Substitutions in an antibody Fv against a SipL SPOCS domain-containing protein

The target, a SipL SPOCS domain-containing protein from Pseudobacteroides: MNSEIVLTSILLGSQDNIKSRKVLKGSFVLEEGQMDIYEIRKINAAICDVNDYEDEGTYYASGKVKVTMDYLVEKDCDNVESITYYLPFFLNREDKLEELQLERLSINVLFPRSLEIEAYVISCSCK

The starting Fv, with VH and VL each numbered sequentially: VH: QVQLVQSGAEVKKPGASVKVSCKASGYNFTDHYMSWVRQAPGQGLEWMGVIRAGEAPRYAQKLQGRVTMTTDTSTSTAYMELRSLRSDDTAVYYCARYYLVRLDVWGQGTTVTVSS VL: DIQMTQSPSSLSASVGDRVTITCRASEDVKPFLSWYQQKPGKAPKLLIYAAFVLETGVPSRFSGSGSGTDFTLTISSLQPEDFATYYCQQISGLSTFGQGTKLEIK

Predicted complex (target, then binder):
């Protein structure tokens, strides 16, 4: 049975401030030494490693969405495994003052060892 | 669903010209640059130039003066014309869409053979 | 013109090997470097752009690194379908490709 977990940020009255959106997708399989996923306990996600660039009057940003998950390996067990995946991105911006935000994260667990991750990164004129 | 479909193979004599077409679909043609890349038999990729509708093209210095790139927005088609052909212009010619610092979609290639 | 030099020009490897291909630019190209895979008779296929960003649908065994003038494409565990020729491209201003690296089965 697949399990989908969605994290969404809400930007009240600010949708017109979104200047660009990039959808990141990754497919991941647990490494041979990692235990099977029984149940996801906790998800943390953040944008990290941001760099800014300018070339011929165009502004760009690079970075990564860091997704950390804690999961149970067995029913009724306190054993928790932690895994981290990175989704790199590169996007153009109209203004170097735009902020990068994680708008949405979707994790589809294909039990017992596979994950599909989608992340929506936006660049917005936030102040 | 972005797709680039190129015109068919051409055989030309030295001194002639060739014009290769690249019809785009599945995206807003005028918003994106189109690049042209060629590959001689057994050789590597060679960037030829880039064009976007409403803008002057930019060409590789080696080809300046012999190449013309144009667009037709009514048919979403890019064209590359190479003049004064020589035998070393024998190659597969590709169009490729430029998007955010990469060539993400490529045409199938057009073989141009220049021989007497 | 910015010259792009790939190393090695060719290599032989076995399925399961870790493979590294390098690309050196004659000038600073920041992260504006992409990697392509090409199989005989086919158009090139984009693998990586902006030095390290994996294009959608490309297997995670491919990774890119580097900035400025020195760049690396790595295949962490070689698969049978990975035997091909690989090209780097700088795409700042007038673009240029590296001469290619042919990866052959040992």
């Amino acid at each position: 049975m697949n399990s989908e977990i969605v994290l969404t940020s809400i930007l009240l009255g600010s949708q017109d401030n979104i200047k660009s959106r990039k959808v990141l997708k990754g497919s991941f399989v647990l490494e041979e030494g990692q235990m099977d996923i029984y149940e996801i306990r906790k998800i943390n996600a953040a944008i990290c490693d941001v760099n800014d660039y300018e070339d011929e009057g165009t502004y760009y940003a690079s970075g990564k969405v860091k997704v950390t998950m804690d999961y149970l390996v067995e029913k009724d067990c306190d054993n928790v495994e932690s895994i981290t995946y990175y989704l790199p991105f590169f996007l153009n911006r109209e203004d170097k003052l735009e902020e990068l935000q994680l708008e949405r994260l979707s994790i589809n667990v294909l039990f017992p060892r596979s994950l599909e991750i989608e992340a929506y990164v936006i660049s917005c004129s936030c102040k | 669903q972005v797709q680039l479909v190129q015109s068919g193979a051409e055989v030309k004599k030295p001194g002639a010209s060739v014009k290769v077409s690249c019809k785009a679909s599945g995206y807003n043609f005028t918003d994106h640059y189109m690049s042209w890349v060629r590959q001689a038999p057994g050789q590597g990729l060679e960037w030829m130039g880039v064009i976007r509708a409403g803008e002057a093209p930019r060409y590789a210095q080696k080809l300046q003066g012999r190449v013309t790139m144009t667009t037709d927005t009514s048919t979403s088609t890019a064209y590359m014309e190479l003049r004064s052909l020589r035998s070393d212009d024998t190659a597969v010619y590709y169009c490729a869409r430029y998007y955010l610092v990469r060539l993400d979609v490529w045409g199938q290639g057009t073989t141009v053979t220049v021989s007497s | 013109d910015i010259q792009m030099t790939q190393s090695p020009s060719s290599l032989s490897a076995s399925v399961g090997d870790r493979v590294t291909i390098t690309c050196r630019a004659s000038e600073d190209v920041k992260p504006f470097l992409s990697w392509y895979q090409q199989k005989p008779g086919k158009a090139p296929k984009l693998l990586i752009y902006a030095a390290f960003v994996l294009e959608t649908g490309v297997p995670s065994r491919f990774s890119g690194s580097g900035s400025g003038t020195d760049f690396t494409l790595t295949i962490s565990s070689l698969q049978p379908e990975d035997f091909a020729t690989y090209y780097c491209q700088q795409i700042s201003g007038l673009s240029t490709f590296g001469q290619g690296t042919k990866l052959e089965i040992k």

All structures and binding outcomes here are computed predictions, and none has been checked by experiment.

1. Q: VH Val101, in CDR-H3, rests against the target's Tyr60 and Phe90. How does VH Val101Leu compare with the starting design?

A: It ranks far lower, and the starting design remains the running best. The mutant cannot be placed reliably on the target. Leucine is also hydrophobic but reaches farther than valine, so the space beside these aromatic rings may suit only a compact side chain.

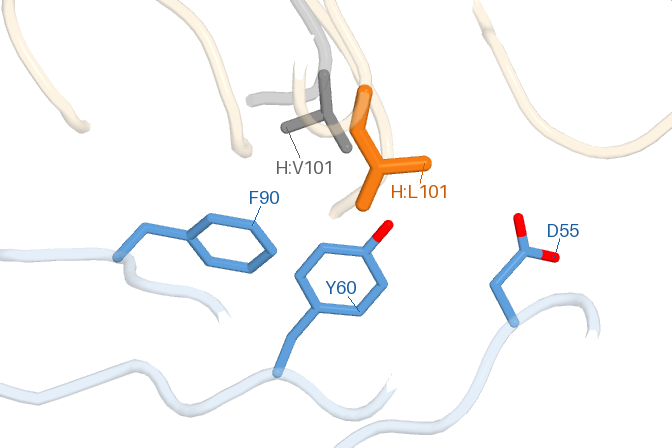
VH Val101Leu near target Asp55, Tyr60 and Phe90, with the old side chain gray, the new one orange and target residues blue. The close-ups each come from a single predicted structure, whose polar contacts are dashed; the text goes by what most predictions agree on, which may be fewer bonds.

2. Q: VL Tyr49, a framework residue, hydrogen-bonds to target Lys22 and lies against target Phe90. What does VL Tyr49Asp do?

A: Computed binding goes down sharply, and the substitution is dropped. No dependable binding mode emerges. Aspartate could in principle pair with a lysine, but it is probably too short here, and it puts a charge where a ring covered a hydrophobic surface.

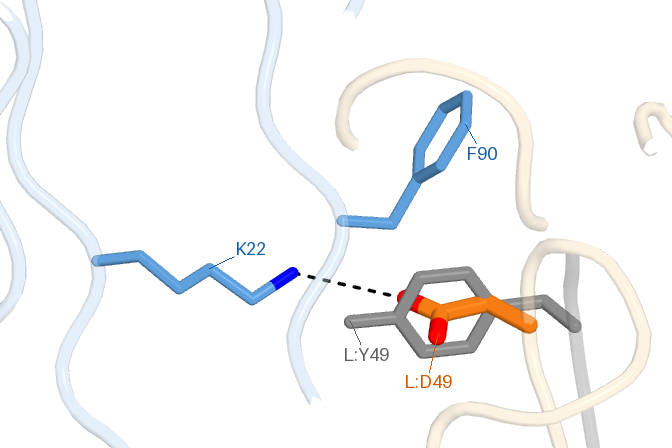
VL Tyr49Asp with target Lys22 and Phe90.

3. Q: VH Tyr98, in CDR-H3, makes no consistent contact with the target. What follows from VH Tyr98Lys?

A: The mutant ranks higher and becomes the running best. VH Lys98 forms salt bridges with target Asp55 and Glu56. The interface also adjusts: VH Tyr33 meets target Glu56, and VL Lys30 and Phe32 meet target Tyr53, while VL Tyr49, Phe52 and Val53 lose touch with target Phe90, Ser62 and Phe89, respectively. The likely source of the gain is a long, positive side chain reaching an acidic patch that tyrosine left unused.

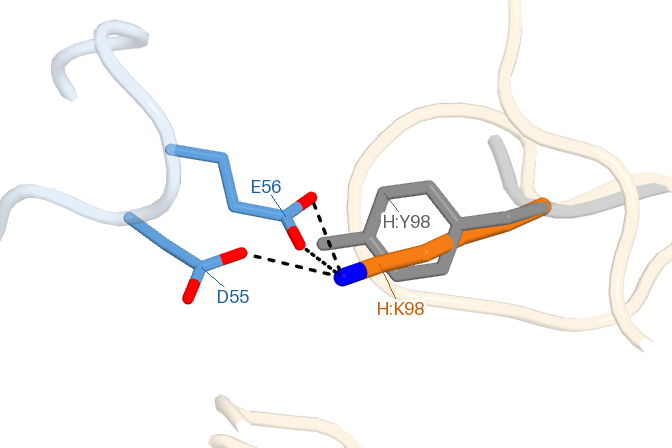
VH Tyr98Lys with target Asp55 and Glu56, the earlier binder superimposed on the new pose.

4. Q: VH Tyr33 in CDR-H1 touches target Glu56, and VH Arg58 in CDR-H2 forms a salt bridge with it. VL Tyr49 bonds to target Lys22, and VL Ile91 in CDR-L3 grazes target Asp55. How does VH Tyr33Arg + VH Arg58Trp + VL Tyr49Trp + VL Ile91Leu fare?

A: It falls far below the running best and is set aside. VH Arg33 takes up a salt bridge with target Glu56, but VH Trp58 finds no lasting partner. VL Trp49 lies against target Phe90 without the Lys22 hydrogen bond, and VL Leu91 remains marginal. The new salt bridge apparently cannot offset the other changes, though no single substitution can be blamed.

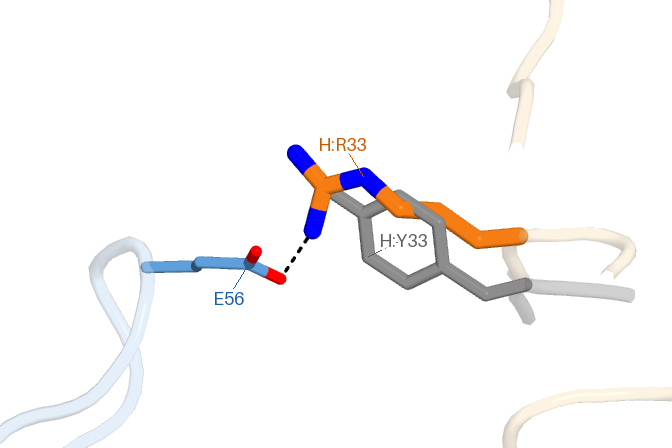
VH Tyr33Arg with target Glu56.

5. Q: VH Leu100 in CDR-H3 contacts target Tyr60 and Asn92, and VL Ser92 in CDR-L3 hydrogen-bonds to target Asp55. VH Tyr33 and VL Tyr49 still meet target Glu56 and Lys22, respectively. What is predicted for VH Tyr33Met + VH Leu100Ala + VL Tyr49Asn + VL Ser92Ile?

A: Computed binding drops steeply, so none of these is kept. The mutant's position on the target is uncertain. Alanine offers less surface, isoleucine has no hydroxyl for bonding, and both tyrosine rings are gone; any of these losses could contribute.

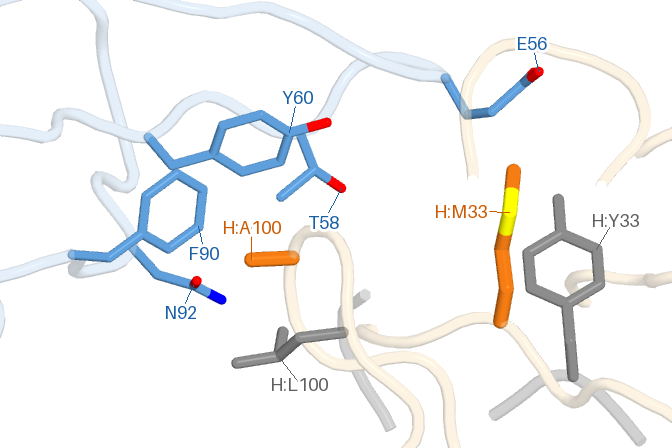
VH Leu100Ala and VH Tyr33Met with target Glu56, Thr58, Tyr60, Phe90 and Asn92.

6. Q: VH Lys98 pairs with target Asp55 and Glu56, while VL Phe32 in CDR-L1 sits among target Tyr53, Asp55, Tyr60 and Phe90. VL Tyr49 and Ser92 bond to target Lys22 and Asp55, respectively. Where does VH Lys98Tyr + VL Phe32Asn + VL Tyr49Gln + VL Ser92Asp rank?

A: Far lower, leaving the running best unchanged. No trustworthy complex is predicted. The substitutions remove the lysine's charge, exchange aromatic rings for amides and put an acid near target Asp55, where repulsion is plausible. The starting design docked with VH Tyr98, so that reversal alone is unlikely to explain the result.

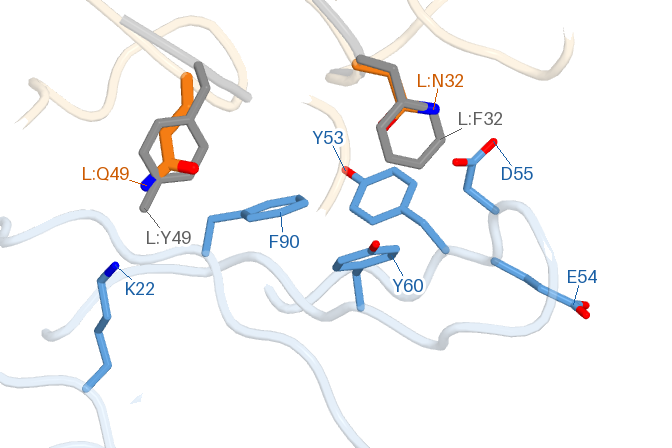
VL Phe32Asn and VL Tyr49Gln, overlaid on the earlier pose, with target Lys22, Tyr53, Glu54, Asp55, Tyr60 and Phe90.

7. Q: VL Phe52 in CDR-L2 covers target Pro88, Phe89 and Phe90. VH Arg58, VL Tyr49 and VL Ser92 make polar links to target Glu56, Lys22 and Asp55, respectively. What happens with VH Arg58Ile + VL Tyr49Phe + VL Phe52Leu + VL Ser92Gly?

A: Computed binding goes down by a wide margin, and the mutant is discarded. Its docking is too uncertain to read contacts from. Isoleucine, phenylalanine and glycine cannot make those polar side-chain links, and losing them together may be the cost. The effect of VL Leu52 cannot be separated out.

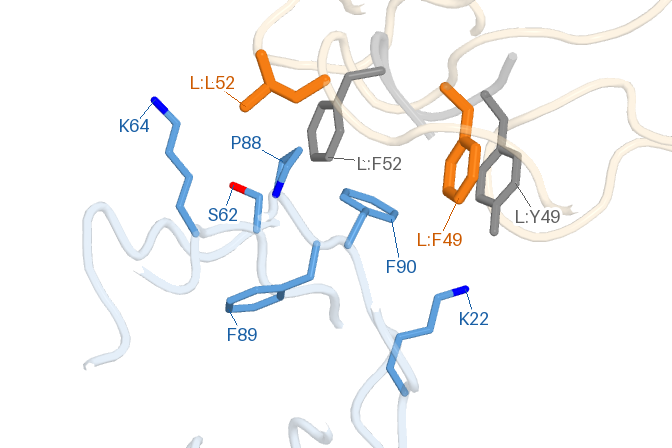
VL Phe52Leu and VL Tyr49Phe with target Lys22, Ser62, Lys64, Pro88, Phe89 and Phe90.

8. Q: VL Pro31, in CDR-L1, touches target Tyr53 and Phe90. Does VL Pro31Val change the ranking?

A: It ranks about level, and the running best keeps its proline. Valine touches the same target residues. A small nonpolar side chain seems sufficient here, without proline's backbone constraint.

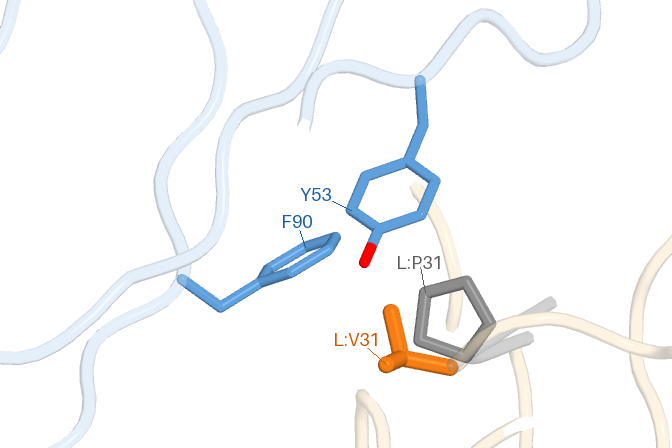
VL Pro31Val with target Tyr53 and Phe90.

9. Q: VH Leu100 lies against target Tyr60 and Asn92, and VL Pro31 against target Tyr53 and Phe90. VL Phe52 spans target Pro88 to Phe90, and VL Ile91 skims target Asp55. How does VH Leu100Glu + VL Pro31Val + VL Phe52Ala + VL Ile91Leu compare?

A: Computed binding goes up, and all four substitutions enter the running best. VH Glu100 keeps contact with target Tyr60 and forms a salt bridge with target Lys22. VL Val31 retains target Tyr53, VL Ala52 retains only target Pro88, and VL Leu91 still just brushes target Asp55.

Nearby, VH Val101 gains target Asp55, VL Phe32 leaves target Tyr60, and VL Tyr49 trades its Lys22 bond for contact with target Phe90. VH Arg102 comes close to the like-charged target Lys22. The salt bridge is a tempting explanation, but the smaller VL Ala52 or VL Leu91 could equally improve the fit. Only VL Pro31Val has been tried alone, with no clear effect.

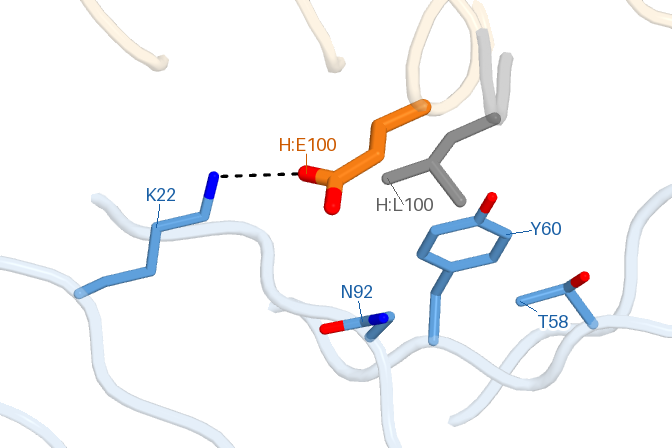
VH Leu100Glu with target Lys22, Thr58, Tyr60 and Asn92.

10. Q: VL Leu91 has only glancing contact with target Asp55. What is the effect of VL Leu91Ser?

A: The mutant ranks lower, so leucine stays. Serine is just as peripheral to the target, but VH Val101 loses its contact with target Asp55. This suggests an indirect role, in which hydrophobic bulk at VL position 91 helps hold CDR-H3 in place.

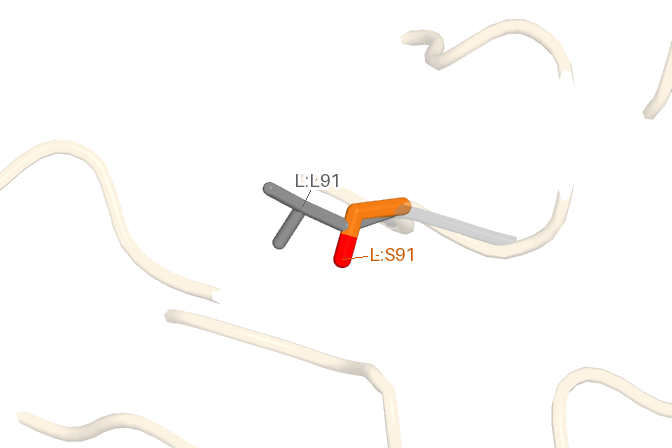
VL Leu91Ser, with no target residue near enough to be shown.

11. Q: VH Glu100 pairs with target Lys22 and leans on target Tyr60. What comes of VH Glu100Gln?

A: Computed binding is essentially unchanged, and the running best keeps glutamate. VH Gln100 touches target Tyr60 and Asn92, and VL Tyr49 recovers its hydrogen bond to target Lys22. The salt bridge therefore looks dispensable, perhaps because the lysine has another partner available. It is unlikely to be the sole reason for the gain in mutant 9.

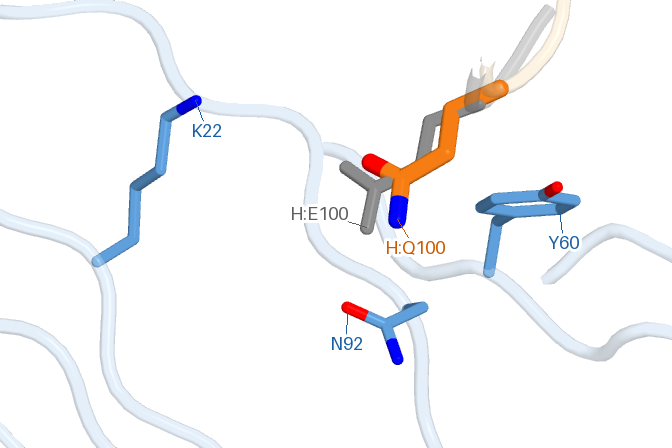
VH Glu100Gln with target Lys22, Tyr60 and Asn92.

12. Q: VH Tyr33 and Arg58 both engage target Glu56. In CDR-L1, VL Lys30 contacts target Tyr53, and VL Phe32 contacts target Tyr53, Asp55 and Phe90. How does VH Tyr33Phe + VH Arg58Gly + VL Lys30Ser + VL Phe32Leu rank?

A: It lands far lower and is not carried forward. The prediction settles on no clear arrangement of the complex. Positive charges are removed near the target's acidic stretch, and less side-chain surface is left to meet target Tyr53. Both changes could matter, but their shares are unknown.

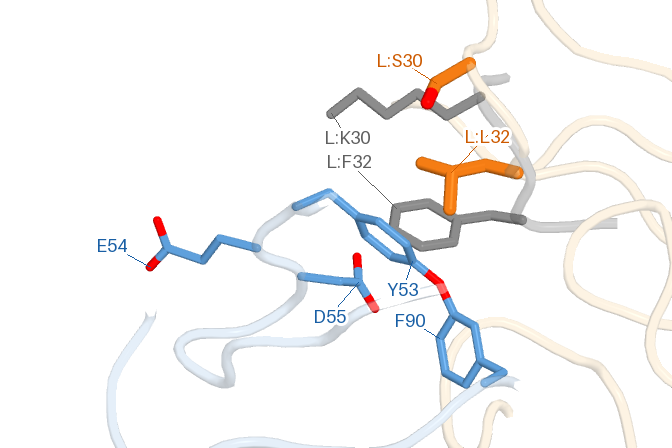
VL Phe32Leu and VL Lys30Ser with target Tyr53, Glu54, Asp55 and Phe90.

13. Q: VH Lys98 bridges to target Asp55 and Glu56, and VH Arg102 in CDR-H3 sits near target Lys22. VL Val31 and Phe32 both touch target Tyr53, with the latter also reaching target Asp55 and Phe90. What does VH Lys98Leu + VH Arg102Pro + VL Val31Ala + VL Phe32Ile do?

A: Computed binding goes down heavily, and the running best stands. The mutant has no reliable placement. Any relief of repulsion with target Lys22 is probably outweighed by the lost salt bridges, reduced CDR-L1 packing or a proline distorting CDR-H3.

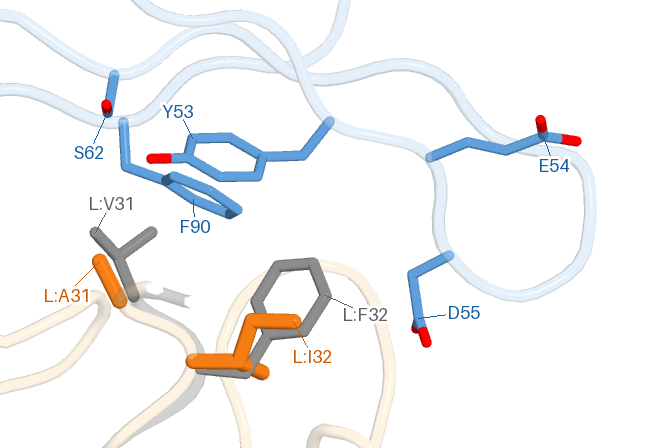
VL Phe32Ile and VL Val31Ala, overlaid on the earlier pose, with target Tyr53, Glu54, Asp55, Ser62 and Phe90.

14. Q: VL Phe32 nestles against target Tyr53, Asp55 and Phe90. How does VL Phe32Trp fare?

A: This mutant ranks far lower, and phenylalanine is retained. Tryptophan keeps target Tyr53 and Phe90 and reaches target Tyr60, but loses target Asp55. VH Val101 also parts from target Phe90. The larger ring probably crowds a site shared with CDR-H3, so aromatic character alone is not enough.

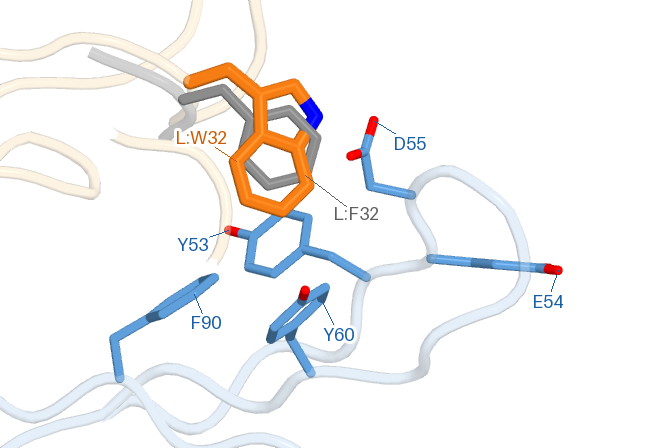
VL Phe32Trp with target Tyr53, Glu54, Asp55, Tyr60 and Phe90.

15. Q: VH Arg58 pairs with target Glu56, and VH Glu100 with target Lys22 while touching target Tyr60. In CDR-L2, VL Ala50 meets target Phe90 and VL Ala52 meets target Pro88. What is predicted for VH Arg58Leu + VH Glu100Arg + VL Ala50Tyr + VL Ala52Gly?

A: Computed binding falls a long way, and the substitutions are rejected. No convincing docked structure results. Both salt bridges lose their binder partner, VH Arg100 may repel target Lys22, and VL Tyr50 may be too bulky beside target Phe90. These possible causes cannot be told apart.

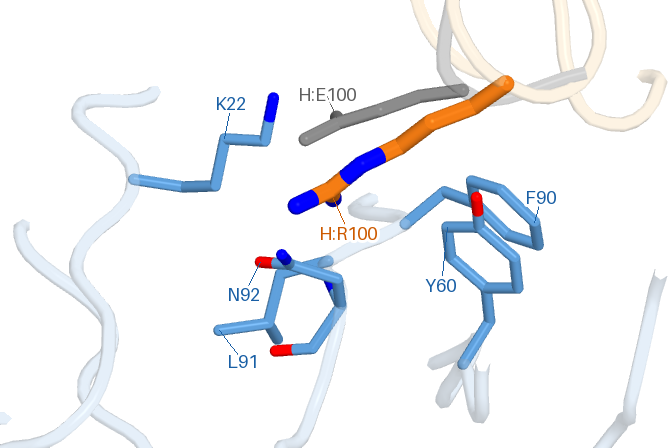
VH Glu100Arg, overlaid on the earlier pose, with target Lys22, Tyr60, Phe90, Leu91 and Asn92.

The overall best is mutant 9, which carries VH Tyr98Lys + VH Leu100Glu + VL Pro31Val + VL Phe52Ala + VL Ile91Leu. It ranks far higher than the starting design, and its interface is predicted with confidence.

Its sequence: VH: QVQLVQSGAEVKKPGASVKVSCKASGYNFTDHYMSWVRQAPGQGLEWMGVIRAGEAPRYAQKLQGRVTMTTDTSTSTAYMELRSLRSDDTAVYYCARKYEVRLDVWGQGTTVTVSS VL: DIQMTQSPSSLSASVGDRVTITCRASEDVKVFLSWYQQKPGKAPKLLIYAAAVLETGVPSRFSGSGSGTDFTLTISSLQPEDFATYYCQQLSGLSTFGQGTKLEIK

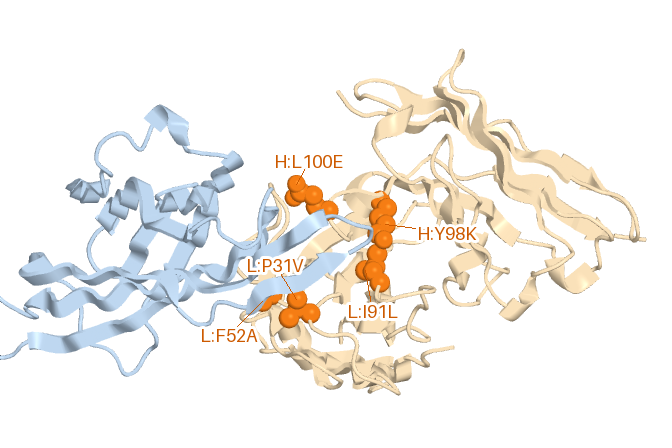
The final complex, with the target pale blue, the binder pale orange and side chains that differ from the start as orange spheres.

Against this target, the predictions favor positive side chains facing Asp55 and the loop residue Glu56. VH Lys98 has the clearest support. VH Arg58 also pairs with target Glu56, with VH Tyr33 alongside, although these two were only changed in combinations.

On the strands bearing target Tyr53, Tyr60 and Pro88 to Phe90, the predictions favor closely sized nonpolar side chains: valine at VH 101, phenylalanine at VL 32 and tyrosine at VL 49. VL Lys30, Ala50, Ala52 and Val53 complete this surface, and VL Ser60 hydrogen-bonds to the backbone of target Ser27. VL 31 accepts proline or valine, and VH 100, near target Lys22, accepts glutamate or glutamine. Leucine is preferred to serine at VL 91, probably as support.

The changes predicted to be worth avoiding are enlarging VH Val101 or VL Phe32, putting aspartate at VL 49, and stripping away several polar contacts at once.